User: How can a binder cover a site that mixes greasy side chains, exposed loop backbone and scattered charges? The target is a STAS-like domain-containing protein from Burkholderiales, and the binder is a helical, 80-residue miniprotein.

Target: MKKLSVATEFSEFPAGRVPDDGPNSGERFREEKLLPLLNGSGDRIEINLDETMGYGSSFLEEAFAGLLRNNGKTERELRDRLVFVDSRIIYELMIWDYIAEEQARAR

Starting binder: MEEIIERLKEMIEFLIKFFKKKGISSEKIERFVEKAEKILEKFSDRLDKAKNKEELKKLRREIEDKIVELLIEIFEDEEQ

Predicted structure:
């Protein structure tokens, strides 16, 4: 299983949707950290969401639902591949809801 | 600081929408909102007075823990 910590490998202050919003945007996280792991081997990927100053909705939506919009991923693939470490469980709920909404839209 | 409160408000708004999708009654949702707003109000002064990043992280985790407690409470009520 491959592992990715948002706090240590990207930023303790993830913020914004796109690079114009700042250096730690959801699009940047998706393209620079998530996508390379997803496009690599078929291993499951553990994403640790803890240790940050929290997450905004635009960051999470762009980082994860953007995988469906911009990178051809599906909800089924992501549920098979992604495992979250989220001691608060709420950010994980937000992520899966955004993915499900985008999947429904993609038909 | 203001960004932390904004993120927490966005989380609360998400949870309201999520509860509506799950068919949770308007009365229970309103009660959740009242309790969540009181939590934010109680911590607002402490967030404004936080001296450093470590204190802000601690306060944020405390607020999130209390919101998780409300989330769990709402679903326990649904099972009854």

Expert: It has to shield nonpolar surface while satisfying any polar groups it takes out of water. All structures and outcomes here are computed, with no experiment behind them.

User: Binder R7, in helix 1, hydrogen-bonds to the target backbone at P14, M53 and G54 and lies against Y55. Does R7→A strengthen binding?

Expert: No, predicted binding stays about the same, so the start remains the current lead. A7 has no lasting contact, and polar contacts rearrange along helix 3. The arginine apparently brings little net benefit.

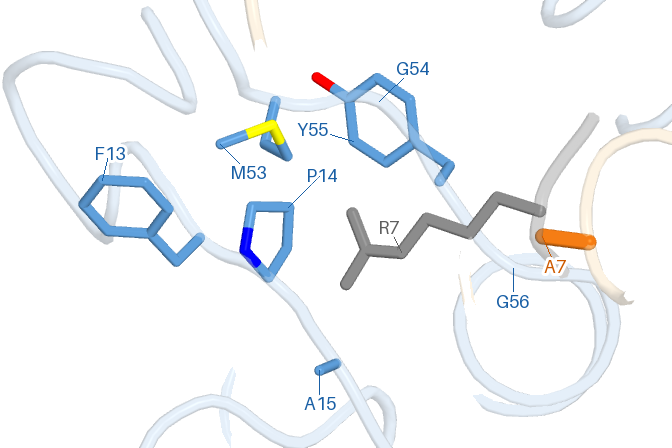
R7→A near target P14, M53, G54 and Y55, with the old side chain gray, the new one orange and target residues blue. Here and below, any dashes link polar atoms that lie close in one sampled model; the text counts only contacts that most of the models share.

User: Binder F14 rests on target L93, M94 and D97, while helix 3's L56 and L71 meet target M53 and I89. Would you expect F14→Y, L56→F and L71→K to help?

Expert: No, they should greatly hinder engagement. No reliable bound arrangement emerges. Added polarity or bulk at nonpolar contacts may be responsible.

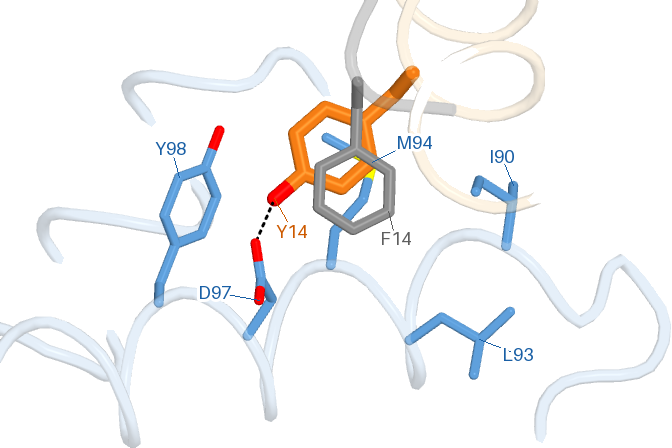
F14→Y beside target L93, M94 and D97.

User: Binder K17 has no stable partner. How would binding shift with K17→R?

Expert: It would probably not shift. R17 only grazes target Y98, apparently too lightly to matter.

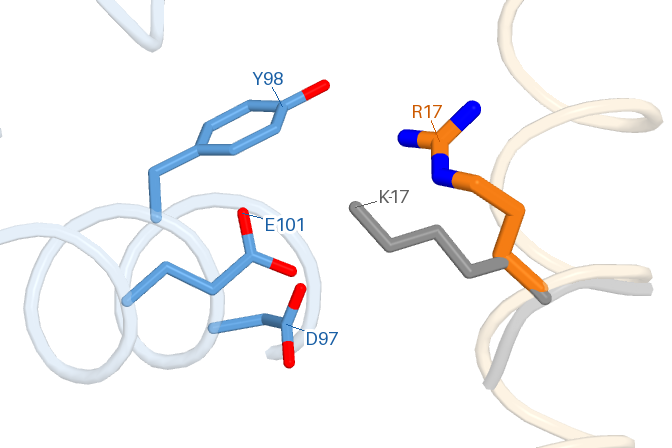
K17→R near target D97, Y98 and E101.

User: Binder R60 contacts target T52, M53 and G54; R61 sits against target R88; and E64 pairs with R88 and hydrogen-bonds to target Y91. Do R60→P, R61→L and E64→P compromise binding?

Expert: Yes, severely, and no credible complex is predicted. Prolines lack the backbone hydrogen a helix needs, so they probably disrupt helix 3.

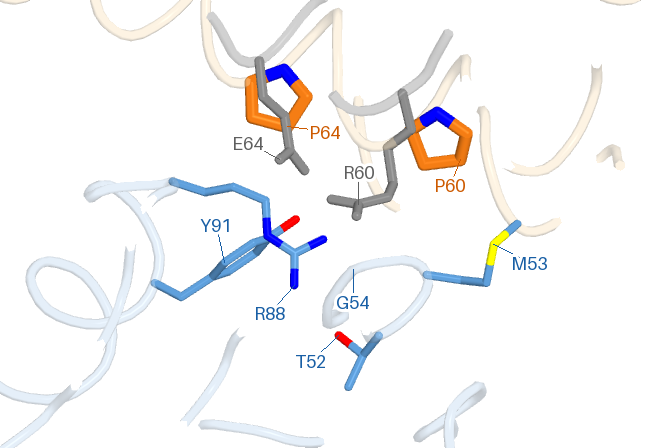
R60→P and E64→P near target M53, R88 and Y91.

User: Binder E3 brushes target A15, while R61 and E64 face target R88. Do E3→F, R61→I and E64→V strengthen binding?

Expert: Yes, predicted binding strengthens greatly, and this becomes the current lead. F3 covers target F13, A15 and M53, while I61 and V64 lie against R88. Binder R7 loses its backbone bonds to target P14 and G54. Better nonpolar packing and relief of arginine repulsion are plausible reasons, though this step cannot separate them.

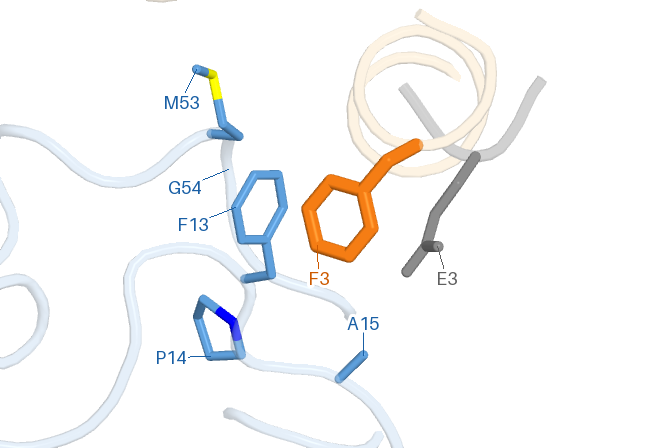
E3→F beside target F13, A15 and M53.

User: Binder R7 now lies along target G54, Y55 and G56. Would you expect R7→A to help here?

Expert: Yes, it should help, and the edit is kept. A7 touches G54, and binder F3 extends onto target P14 and G54. The smaller residue may let the ring settle, which would explain why the same edit is neutral without F3.

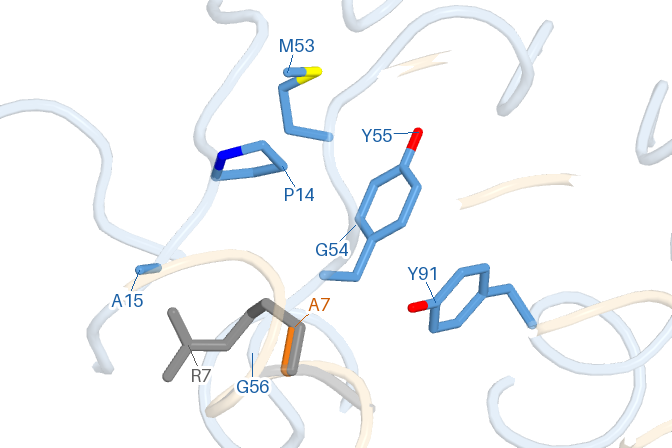
R7→A near target G54, Y55 and G56.

User: Binder F3 covers that loop patch, K21 forms salt bridges with target D97 and E101, and K57 meets target E12 and M53. How would binding shift with F3→A, K21→P and K57→Y?

Expert: It would likely weaken sharply, with no dependable placement on the target. Losing the ring, removing salt bridges and putting proline in helix 1 could each contribute.

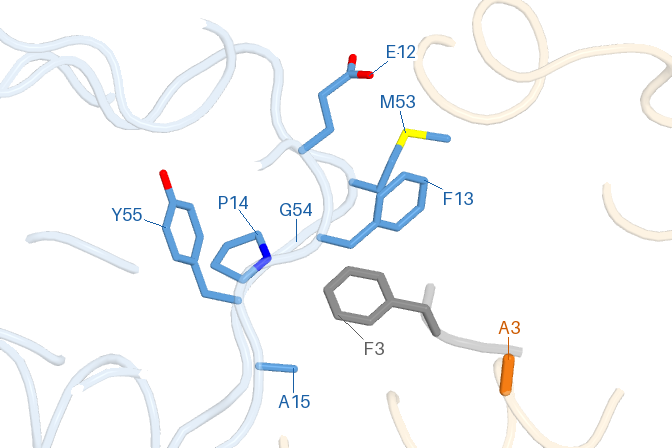
F3→A, overlaid on the earlier pose, near target F13, P14 and M53.

User: Binder E10 hydrogen-bonds to the backbone of target S57, while K53 and K57 pair with target E12 and touch M53. Do E10→Q, K53→Y and K57→N compromise binding relative to the current lead?

Expert: Yes, modelled binding is weaker. Q10 keeps the backbone bond and adds one to the serine side chain, Y53 meets target F13, and N57 touches M53. However, the E12 salt bridges vanish and binder F3 loses some packing, which may outweigh the gains.

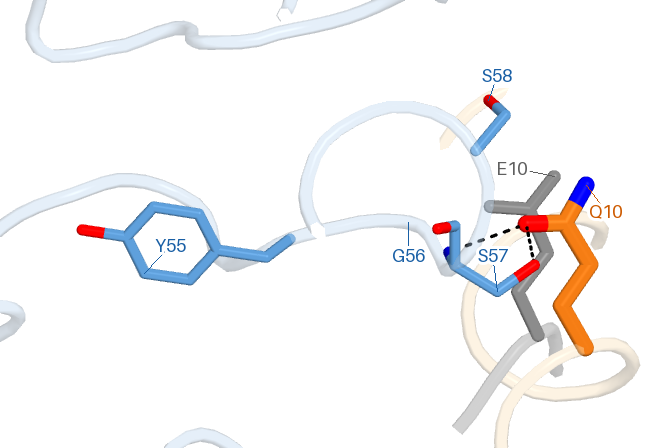
E10→Q beside target G56, S57 and S58.

User: Binder F3 and I4 both touch target M53, and D65 pairs with target R88. Do F3→R, I4→S and D65→H strengthen binding?

Expert: No, predicted binding gets much weaker, and the binder's position becomes uncertain. Polar replacements probably suit the greasy patch around M53 poorly, though the change at 65 may also matter.

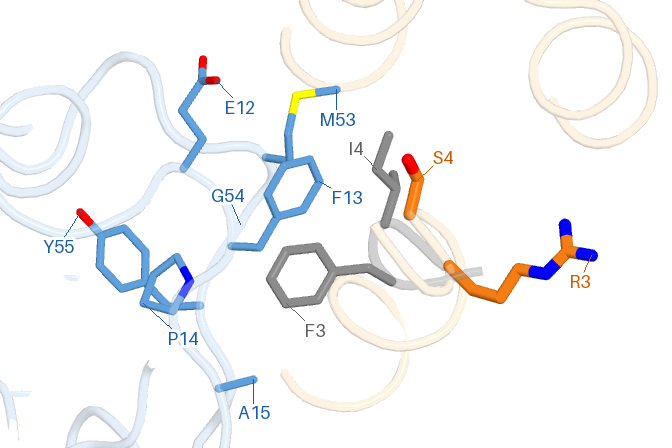
F3→R and I4→S, overlaid on the earlier pose, near target F13 and M53.

User: Binder K28, in helix 2, makes no lasting target contact. Would you expect K28→A to help?

Expert: No, predicted engagement seems unaffected. A28 is likewise away from the interface.

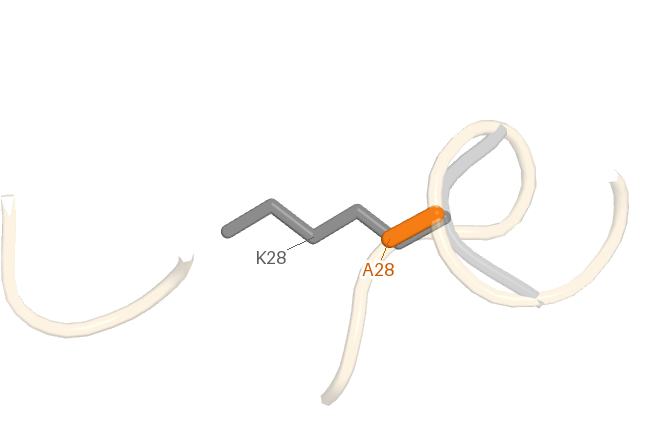
K28→A, with no target residue close enough to draw.

User: Binder V64 rests against target R88. How would binding shift if V64→E restored the glutamate?

Expert: It would likely weaken greatly, even though E64 touches R88 and hydrogen-bonds to target Y91. This lone edit shows that valine matters in the current lead. Partly burying a carboxylate probably costs more than the hydrogen bond repays.

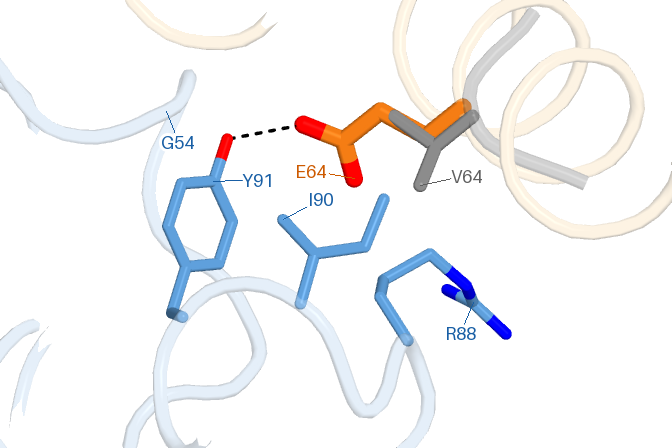
V64→E beside target R88, I90 and Y91.

User: Binder K57 pairs with target E12, R60 leans on target M53, and D65 pairs with target R88. Do K57→R, R60→Q and D65→A compromise binding?

Expert: No, they give a large predicted improvement and are carried forward. R57 lies against target E51 and M53, and Q60 keeps M53 while hydrogen-bonding to R88 and Y91. A65 has no stable contact. Neutral glutamine may suit the neighborhood of R88 better than another arginine, but no edit is isolated.

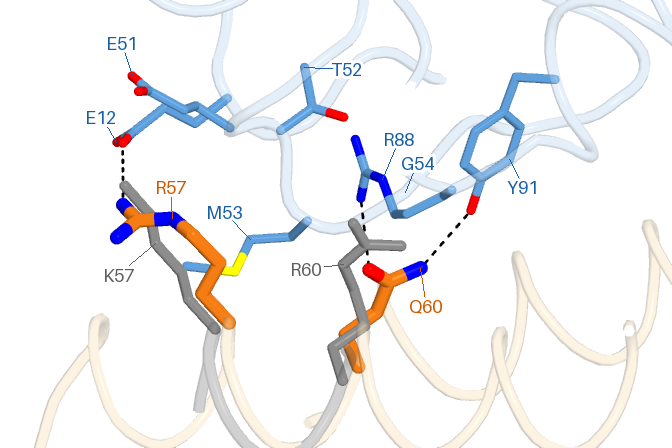
R60→Q and K57→R near target E51, M53, R88 and Y91.

User: Binder K17 is unpartnered, K21 pairs with target D97 and E101, and V64 touches target R88. Do K17→R, K21→R and V64→E strengthen binding?

Expert: No, computed binding gets far weaker. R17 grazes target Y98 and R21 keeps the salt bridges. E64 bonds to target R88 and Y91, while binder Q60 loses those partners. Given its effect alone, the glutamate is the likeliest cause, despite its salt bridge.

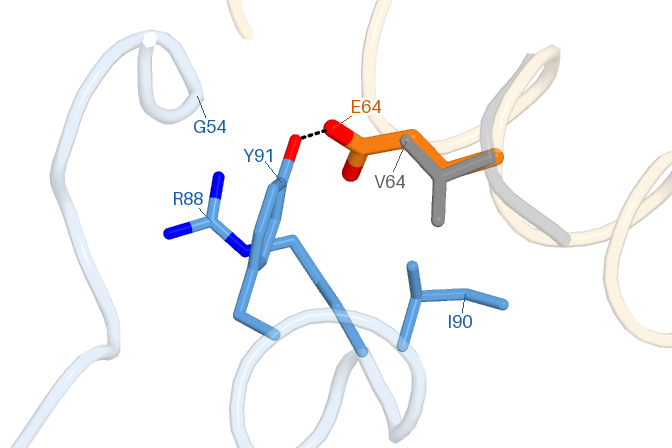
V64→E near target R88 and Y91.

User: Binder I4 touches target M53, M11 sits on target I90 and Y91, and K21 holds its acidic partners. Would you expect I4→V, M11→I and K21→R to help?

Expert: No, modelled engagement seems unaffected, and the current lead stays. Each replacement keeps the same partners, suggesting that similar chemistry suffices.

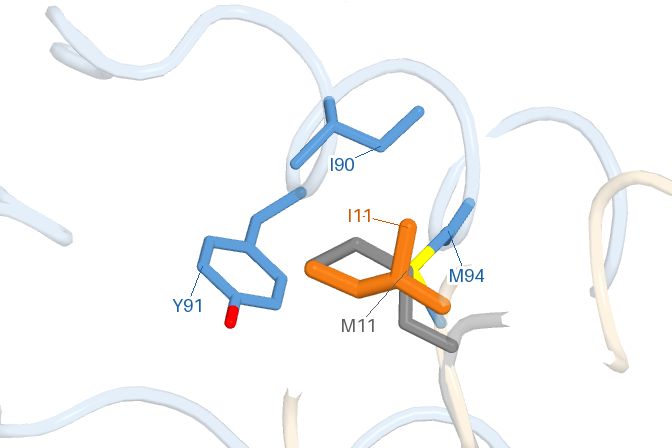
M11→I beside target I90, Y91 and M94.

User: Binder I4 and R57 contact target M53, and E10 hydrogen-bonds to target S57. How would binding shift with I4→F, E10→L and R57→Y?

Expert: It would likely weaken drastically, leaving no trustworthy complex. Leucine's side chain cannot hydrogen-bond, and the new rings might crowd M53.

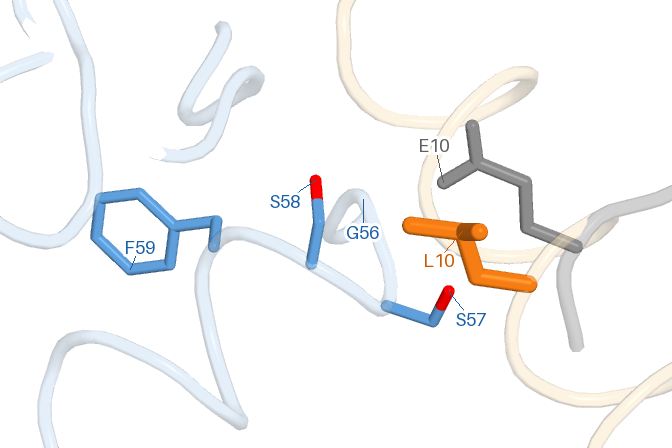
E10→L, overlaid on the earlier pose, near target S57 and S58.

User: Binder M1 skims target F13, E30 has no stable partner, and L56 rests on target M53. Do M1→S, E30→S and L56→A compromise binding?

Expert: No, the prediction roughly matches the current lead, which is retained. Neither serine engages the target, and A56 only brushes M53. Other binder residues probably cover that methionine well enough.

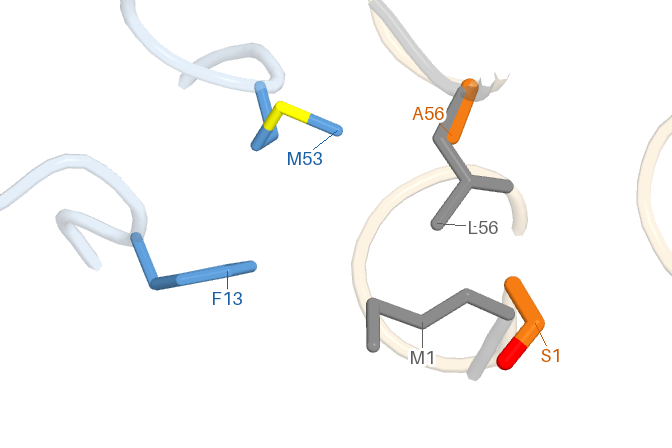
L56→A and M1→S near target F13 and M53.

User: Binder A7 now just reaches target Y55 and G56, K21 pairs with target D97 and E101, and R31 has no lasting contact. Do A7→V, K21→R and R31→K strengthen binding?

Expert: No, predicted binding stays about the same, so none is kept. V7 lies along target G54 to G56, R21 preserves the salt bridges, and K31 stays unengaged. The added packing apparently brings little.

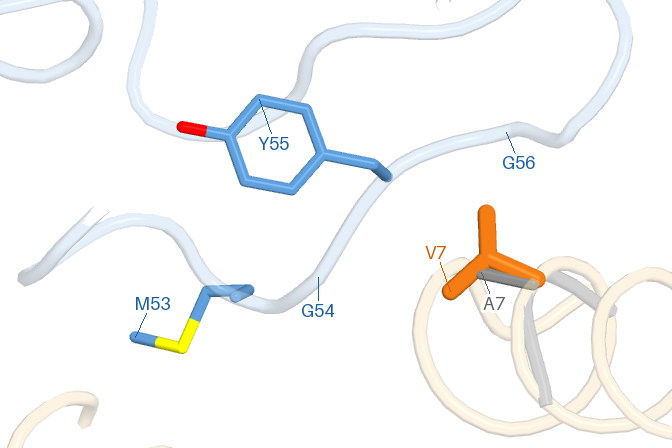
A7→V beside target G54, Y55 and G56.

User: Binder F3 covers the loop patch, E10 bonds to target S57, and L71 grazes target I90 and L93. Would you expect F3→M, E10→Y and L71→K to help?

Expert: No, they should strongly hinder engagement. With no convincing bound structure, contacts cannot explain why, but losing the ring and the glutamate's bonds may contribute.

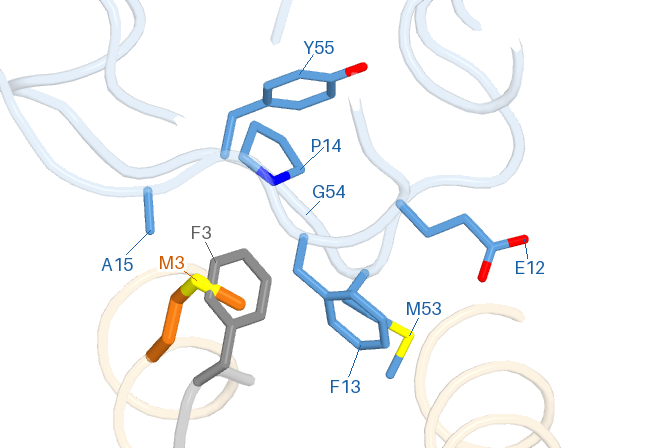
F3→M near target F13, P14, A15 and M53.

User: Binder E10 bonds to target S57, F14 lies on target L93, M94, D97 and Y98, and R57 meets target E51 and M53. How would binding shift with E10→Y, F14→W and R57→H?

Expert: It would likely weaken greatly, and the binder finds no well-defined position. Larger rings may crowd helix 1 against the target, though the cause is unresolved.

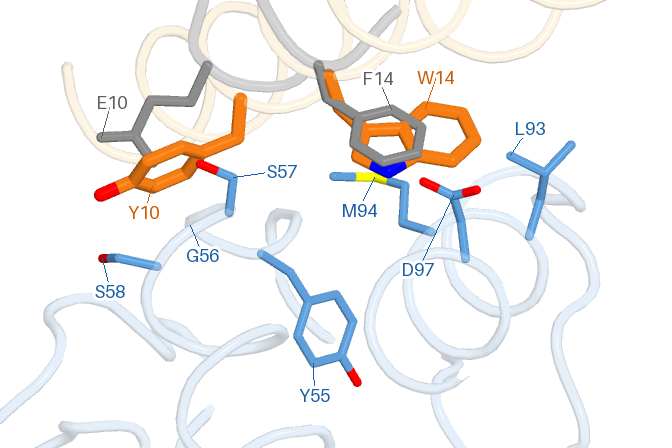
F14→W and E10→Y, overlaid on the earlier pose, near target S57, L93 and M94.

User: Which design comes out best overall?

Expert: The one carrying E3→F, R7→A, K57→R, R60→Q, R61→I, E64→V and D65→A. It has a confidently modelled interface and is predicted to bind far better than the start.

Final binder: MEFIIEALKEMIEFLIKFFKKKGISSEKIERFVEKAEKILEKFSDRLDKAKNKEELRKLQIEIVAKIVELLIEIFEDEEQ

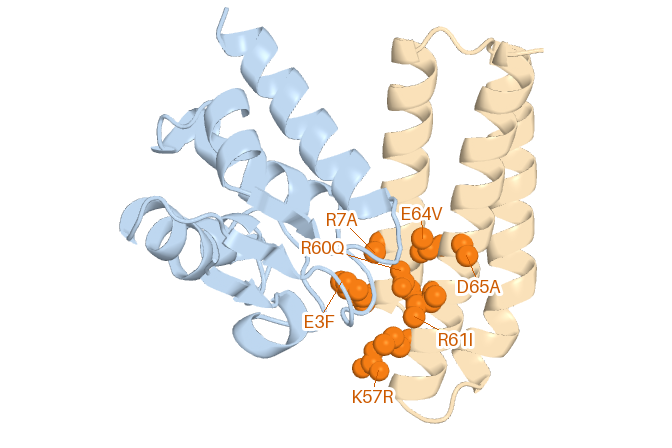
The final complex, with the target pale blue, the binder pale orange and side chains changed from the start as orange spheres.

User: What does this target want from a binder?

Expert: The predictions favor phenylalanine at binder position 3, over target F13, P14, A15 and M53, with a small residue at 7. They favor nonpolar valine at 64 against target R88, and the best design adds neutral Q60 to hydrogen-bond with R88 and Y91.

Hydrophobic binder residues 11, 14, 15 and 18 cover the target helix from I90 to Y98, while 4, 53, 56 and 57 surround target M53, with some tolerance for smaller residues at 4 and 56. Binder E10 hydrogen-bonds to target S57, and positive residues at 21 and 53 meet the target's acidic groups, though these contacts are never tested singly.

The predictions argue against glutamate at 64, even when it forms a salt bridge. Less directly, through combined edits, they disfavor prolines in the contacting helices, replacing F3, enlarging F14, bulky or greasy residues at 10, and lysine at 71.